Nanobody substitutions against a thioredoxin family protein

The target was a thioredoxin family protein from an Actinomycetes bacterium. Its site comprised one face of a helix, the loop that follows it and the neighbouring strands.

Target sequence: MRIELLYWDGCPSHPEALALLEDVMRSLEIDEPVSVVEVTSDADAHRLAFPGSPTIRVDGHDVDPIGSNGRPALTCRIYRTPEGKISPVPSRRQVEEALR

Starting nanobody (VHH) sequence: QVQLQESGGGLVQAGGSLRLSCAASERTFSKYSVGWFRQAPGREREFLAQISGFTGTPYYAESVKDRTTISRDNAKNTVYLEMNNLNADDTGIYFCAAKETTTGTRASFFDYWGQGTQVTVSS

Computed backbone of the complex, before any changes:
Amino acid sequence: MRIELLYWDGCPSHPEALALLEDVMRSLEIDEPVSVVEVTSDADAHRLAFPGSPTIRVDGHDVDPIGSNGRPALTCRIYRTPEGKISPVPSRRQVEEALR
Amino acid sequence: QVQLQESGGGLVQAGGSLRLSCAASERTFSKYSVGWFRQAPGREREFLAQISGFTGTPYYAESVKDRTTISRDNAKNTVYLEMNNLNADDTGIYFCAAKETTTGTRASFFDYWGQGTQVTVSS
């Protein structure tokens, strides 16, 4: 299982996303390493197909595939809660389902 | 390449404490997650504790979490392991190890290893 967090330093929410990811992994008893990758240029954003910060991938698959369809860019990403509200990080459920 | 050196081992009385140091080469050690392992004769290497390079979050093996503390001094490129209330089962070689990822506690996840320091607990 390959777990990655990609982020751009221009957006402040990747610490919250990493904390969520680690907490979910602990609750699921997943003992795997997480690679934390900083995306610093538009060229790297395109090379990594980076849709915005933060991005979580499990075995190369985005935890929110529909929200990952945008043009690669150094930008802040928008997620939605189960209630439909805007969030700077994925929902706990999205992370849990990706780790199954 | 990161070179790691443990120190602080030796003979300790049962009920006593140890404080081990893991000093690193001059690279940016602060970005590495650092773990401590130990190996008793005839046993597999056992995870004790890890401190994340990204968040500074400590993780402890359940068997030792109540008496163990891992900490980091980035200015000195050093990670410390303190363990209290030692007993004979704590005797072994203590290793520090480093990796560039966070989480994950198996020895195979760590790329850089110290030579180890012997800790012997007497009754």

Numbering is sequential along each chain and follows no antibody scheme. At the start, the binder's CDR3 lay along target Asp31 to Ser35 and reached Glu22 on the helix, while CDR2 met target Leu18, Glu22 and Val36. All structures and outcomes here are computed predictions, untested by experiment. Each trial was compared with the current lead, meaning the best design up to that point.

Trial 1. Thr102Val, in CDR3, was predicted to be advantageous and was carried forward. Valine kept the backbone hydrogen bond with target Val34 and traded threonine's hydrogen bond to Glu22 for packing against Leu18 and Glu22. Binder Ser52 and Thr55 gained hydrogen bonds to Glu22, while Tyr59 lost its own. A nonpolar side chain probably suited the surface around Leu18 better.

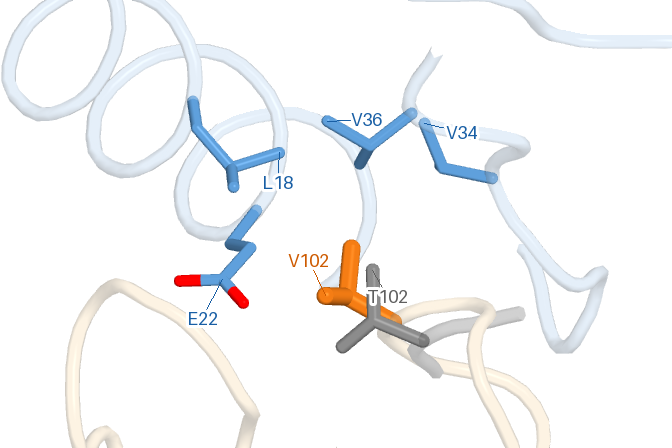
Thr102Val beside target Leu18, Glu22, Val34 and Val36, with the old side chain gray, the new one orange and target residues blue. Here and below, any dashes link polar atoms that lie close in one sampled model; the discussion ignores those that don't recur across predictions.

Trial 2. Ser52Leu, in CDR2, was inferior by the score. Serine's hydrogen bond to target Glu22 became a packing contact, and binder Thr103 stopped resting against that glutamate. Placing hydrocarbon where a hydroxyl had met the carboxylate was the likely cost.

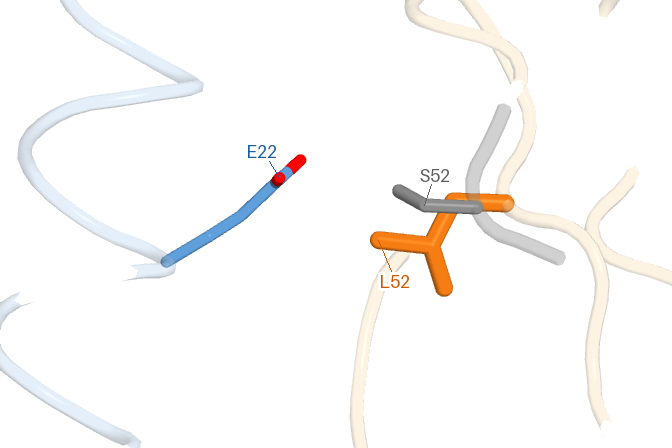
Ser52Leu beside target Glu22.

Trial 3. The CDR3 substitution Thr105Asn was predicted to be severely damaging. The backbone hydrogen bond to target Asp31 survived, but threonine's side-chain hydrogen bond and packing there disappeared, as did binder Thr55's packing against target Glu22. Asparagine is also polar, but apparently had the wrong geometry.

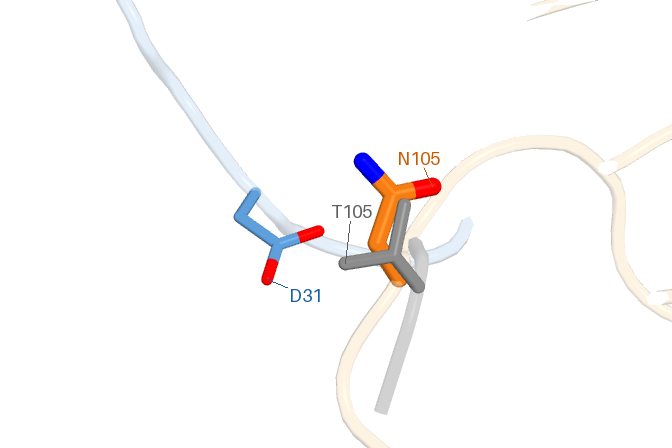
Thr105Asn beside target Asp31.

Trial 4. With Thr101Leu in CDR3, the design was inferior by the score. Leucine retained threonine's contacts with target Pro33 and Val34 and also reached Ser35, so the contacts did not explain the decline.

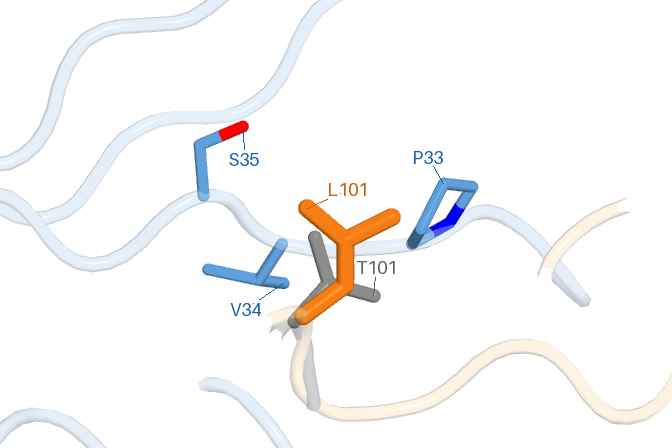
Thr101Leu with target Pro33, Val34 and Ser35.

Trial 5. Ala107Arg, in CDR3, was predicted to be highly damaging. Alanine had made no consistent contact with the target, yet the variant could not be placed reliably. The long, charged side chain may have disturbed the loop's conformation.

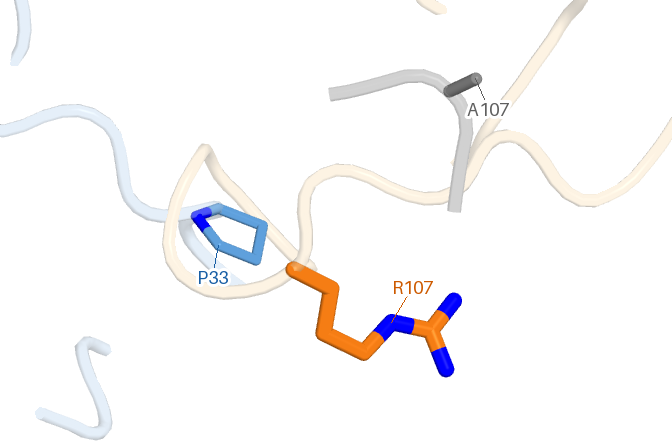
Ala107Arg laid onto the earlier design's pose, with target Pro33.

Trial 6. Thr105Ser was far inferior by the score. Threonine had engaged target Asp31 through hydrogen bonding and packing, whereas the serine variant had no dependable binding arrangement. Serine retains the hydroxyl, which suggested that threonine's methyl group and branched shape mattered too.

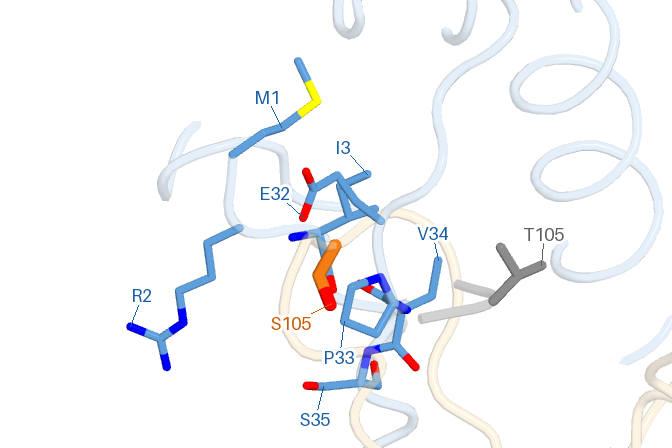
Thr105Ser laid onto the earlier design's pose, with target Met1 to Ile3 and Glu32 to Ser35.

Trial 7. Gly104Met, in CDR3, was predicted to be strongly damaging. Glycine had only grazed target Asp31, Glu32 and Pro33, and with methionine the binder's position became uncertain. There may have been no room for a long side chain against this loop.

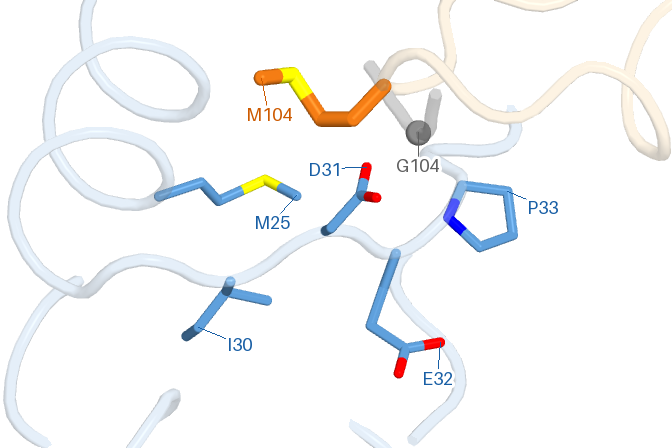
Gly104Met with target Met25 and Ile30 to Pro33.

Trial 8. Gly104Thr left the design far inferior by the score. Glycine's light contact with the target loop gave way to an unreliable model of the complex. Even a small polar side chain seemed hard to accommodate.

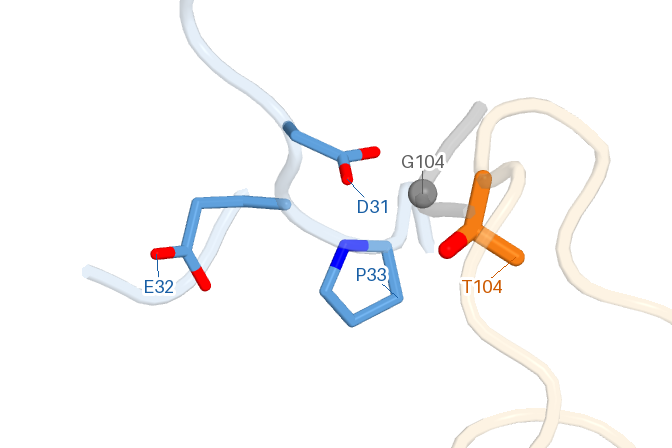
Gly104Thr with target Asp31, Glu32 and Pro33.

Trial 9. Gly104Phe was predicted to be severely damaging. With an aromatic ring where glycine had skirted target Asp31 to Pro33, no convincing placement emerged. This fitted either a shortage of space or a need for backbone angles that glycine adopts most easily.

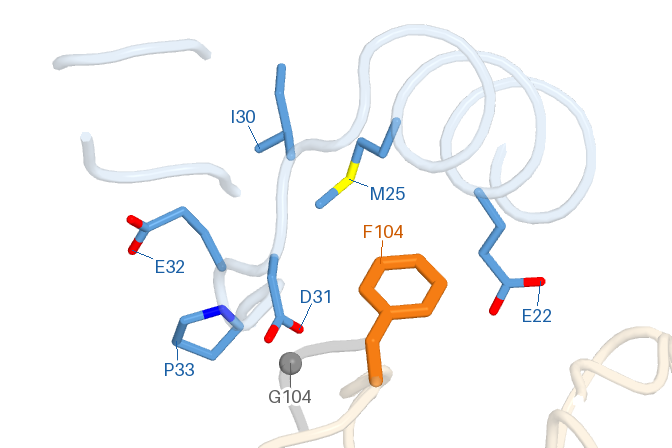
Gly104Phe with target Glu22, Met25 and Ile30 to Pro33.

Trial 10. Thr57Ile, in CDR2, was superior by the score and joined Val102 in the current lead. Threonine had hydrogen-bonded to target Glu22, whereas isoleucine rested against Ala19 on the helix. Binder Thr55 also lost its packing with Glu22. Covering alanine's methyl group plausibly outweighed these losses, since binder Ser52 still gave the glutamate a polar partner.

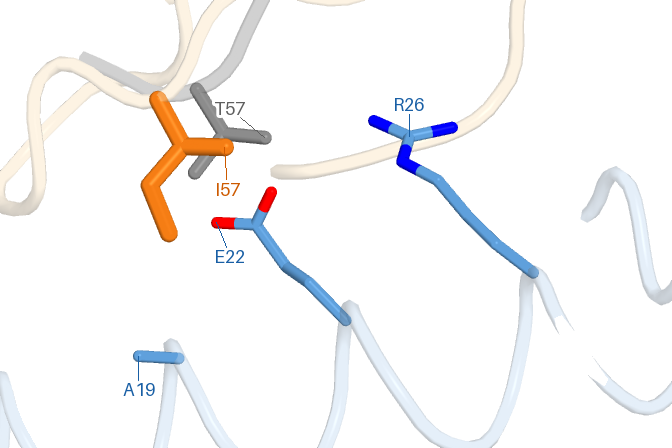
Thr57Ile with target Ala19, Glu22 and Arg26.

Trial 11. Ser52Leu, repeated on the current lead, was predicted to be strongly damaging. Packing again replaced the hydrogen bond to target Glu22, and a new bond from binder Thr103 to the target Val34 backbone did not compensate. Serine's hydroxyl may have mattered more once position 57 had none.

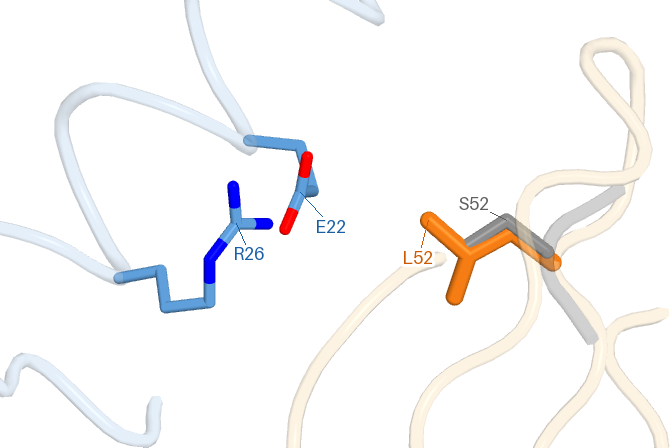
Ser52Leu with target Glu22 and Arg26.

Trial 12. Phe54Thr, in CDR2, was far inferior by the score. The ring had lain against target Tyr7, Leu18 and Val36, while threonine made no lasting contact. Binder Tyr59 regained a hydrogen bond to target Glu22, apparently a poor exchange for covering this hydrophobic patch.

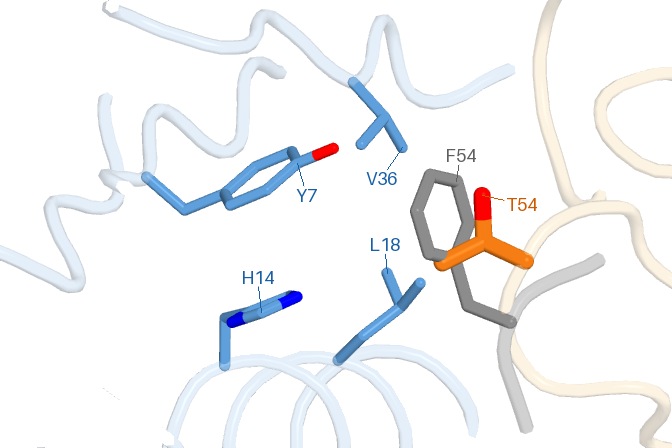
Phe54Thr with target Tyr7, His14, Leu18 and Val36.

Trial 13. Gly104Arg was predicted to be highly damaging. Glycine had brushed the acidic target residues Asp31 and Glu32, yet the positively charged variant yielded no trustworthy complex. As with the other replacements here, space or backbone shape probably governed the result.

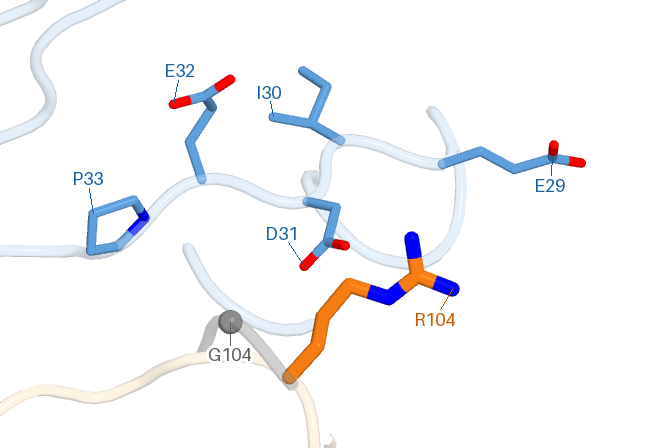
Gly104Arg with target Glu29 to Pro33.

Trial 14. Phe109Leu, in CDR3, was predicted to be tolerated, with no clear change, and the current lead kept phenylalanine. Leucine preserved the contact with target Pro33, and binder Arg106 gained a hydrogen bond to the target Asp31 backbone. Either hydrophobic side chain seemed able to cover the proline.

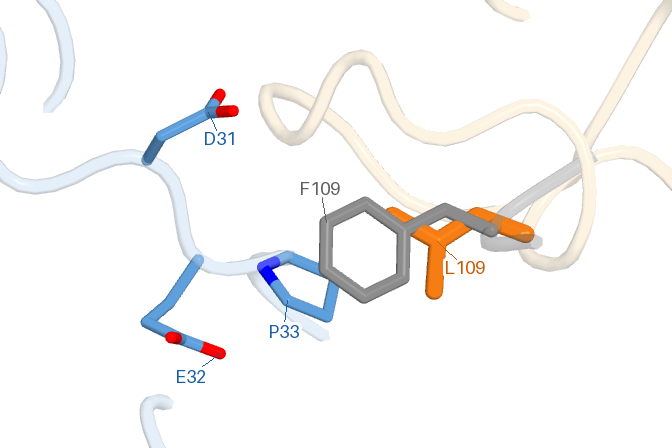
Phe109Leu with target Asp31, Glu32 and Pro33.

Trial 15. Thr103His, in CDR3, was predicted to be advantageous and entered the current lead. Threonine had touched target Glu22 and hydrogen-bonded to the Glu32 backbone. Histidine lay against Glu22, Met25 and Arg26, and hydrogen-bonded to Glu22 and the Ile30 backbone. Its larger polar ring bridged helix and loop, which likely outweighed binder Thr105's lost packing against target Asp31.

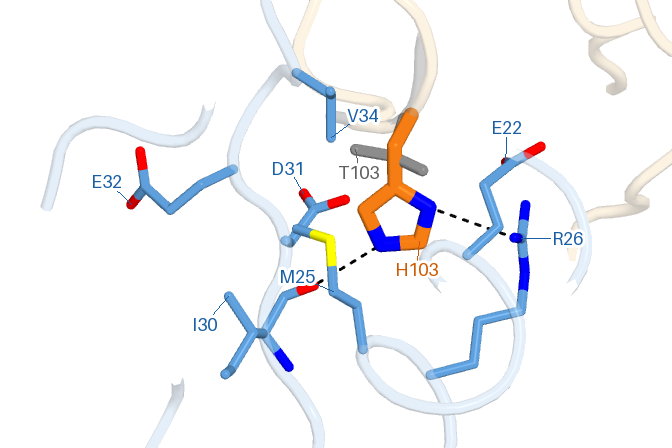
Thr103His with target Glu22, Met25, Arg26, Ile30 to Glu32 and Val34.

Trial 16. Tyr59Phe, in CDR2, was about level by the score and was not retained. Both rings leaned against target Arg26, suggesting that the tyrosine hydroxyl contributed little at this stage.

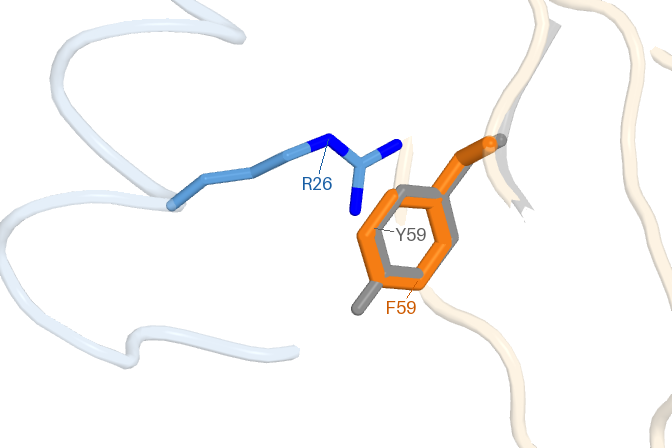
Tyr59Phe beside target Arg26.

Trial 17. Thr55Met, in CDR2, was predicted to be severely damaging. Threonine had contacted target Pro15 and Ala19, while methionine met Pro15 and Leu18. Binder Val102 gained packing with target Val34, but Ile57 lost target Ala19, and target Glu22 lost its hydrogen bond from Ser52 and its packing with His103. The longer side chain probably shifted the binder on the helix.

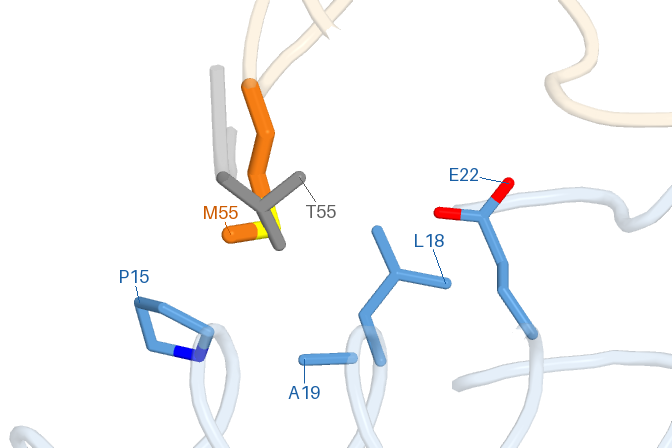
Thr55Met with target Pro15, Leu18, Ala19 and Glu22.

Trial 18. Val102Ser made the design far inferior by the score. Serine kept the contact with target Leu18 and the backbone bond with Val34, but lost Val36. Serine and the binder's His103 backbone gained hydrogen bonds to target Glu22 as Ser52 lost its own. Binder Thr55 and Ile57 also parted from target Pro15 and Ala19, respectively. The new polar contacts apparently could not replace valine's nonpolar bulk.

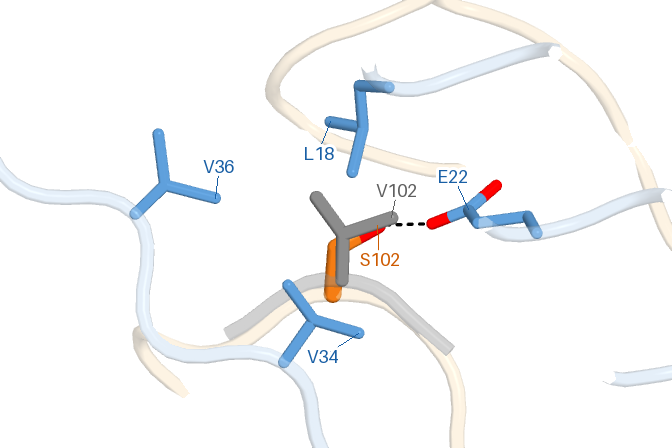
Val102Ser with target Leu18, Glu22, Val34 and Val36.

Trial 19. Tyr59Glu was predicted to be damaging. Tyrosine had rested against target Arg26, which glutamate scarcely reached despite its complementary charge. Binder His103 also lost its hydrogen bond and packing with target Glu22. Removing the ring, and perhaps adding an acid near Glu22, may have unsettled this region.

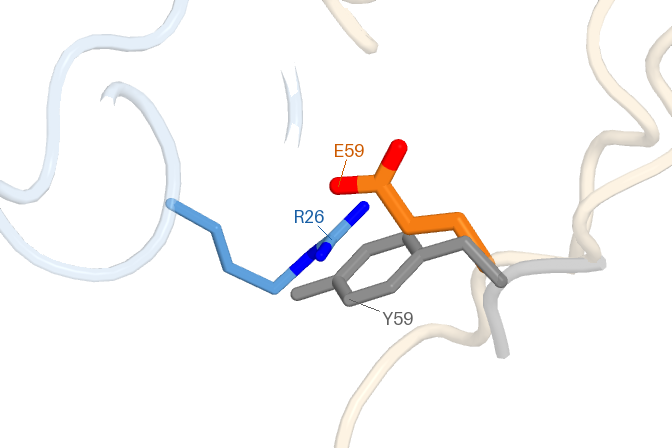
Tyr59Glu beside target Arg26.

The best design overall came from trial 15 and combined Thr57Ile, Thr102Val and Thr103His. It was far superior to the start by the score, and its interface was predicted with confidence.

Final sequence: QVQLQESGGGLVQAGGSLRLSCAASERTFSKYSVGWFRQAPGREREFLAQISGFTGIPYYAESVKDRTTISRDNAKNTVYLEMNNLNADDTGIYFCAAKETVHGTRASFFDYWGQGTQVTVSS

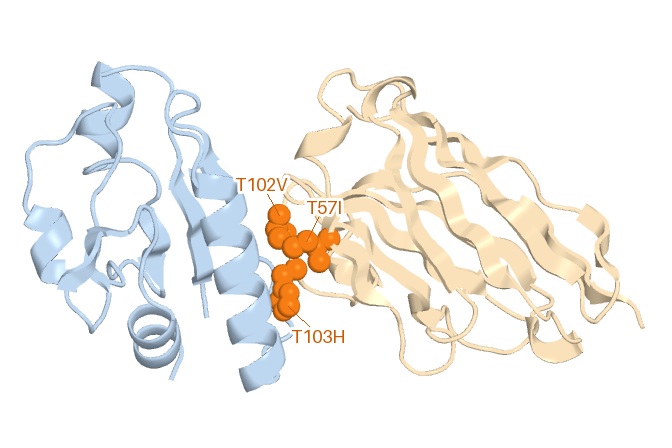
The whole final complex, with the target pale blue, the binder pale orange and side chains that differ from the start as orange spheres.

Against this target, the predictions favored close-fitting nonpolar cover for the helix and adjoining strands. The binder's aromatic Phe54 covered target Tyr7, His14, Leu18 and Val36, and its Ile57 covered Ala19. Binder Val102 met target Leu18 and Val36 while pairing with the Val34 backbone. Around target Glu22 they favored well-placed hydrogen bond donors: a small serine at binder position 52 and a histidine at 103 that also reached the target loop.

Along that loop, the preferred binder residues were glycine at 104, threonine at 105 facing target Asp31, and either phenylalanine or leucine at 109 over target Pro33. Tyrosine or phenylalanine served at 59 beside target Arg26. Binder Lys31 and Arg106 formed modelled salt bridges with target Glu38 and Glu32, respectively, though no trial tested them. The predictions argued against larger side chains at binder positions 52, 55, 101, 104 and 107, against exchanging the hydrophobic residues at 54, 59 and 102 for small polar or acidic ones, and against even conservative replacement of Thr105.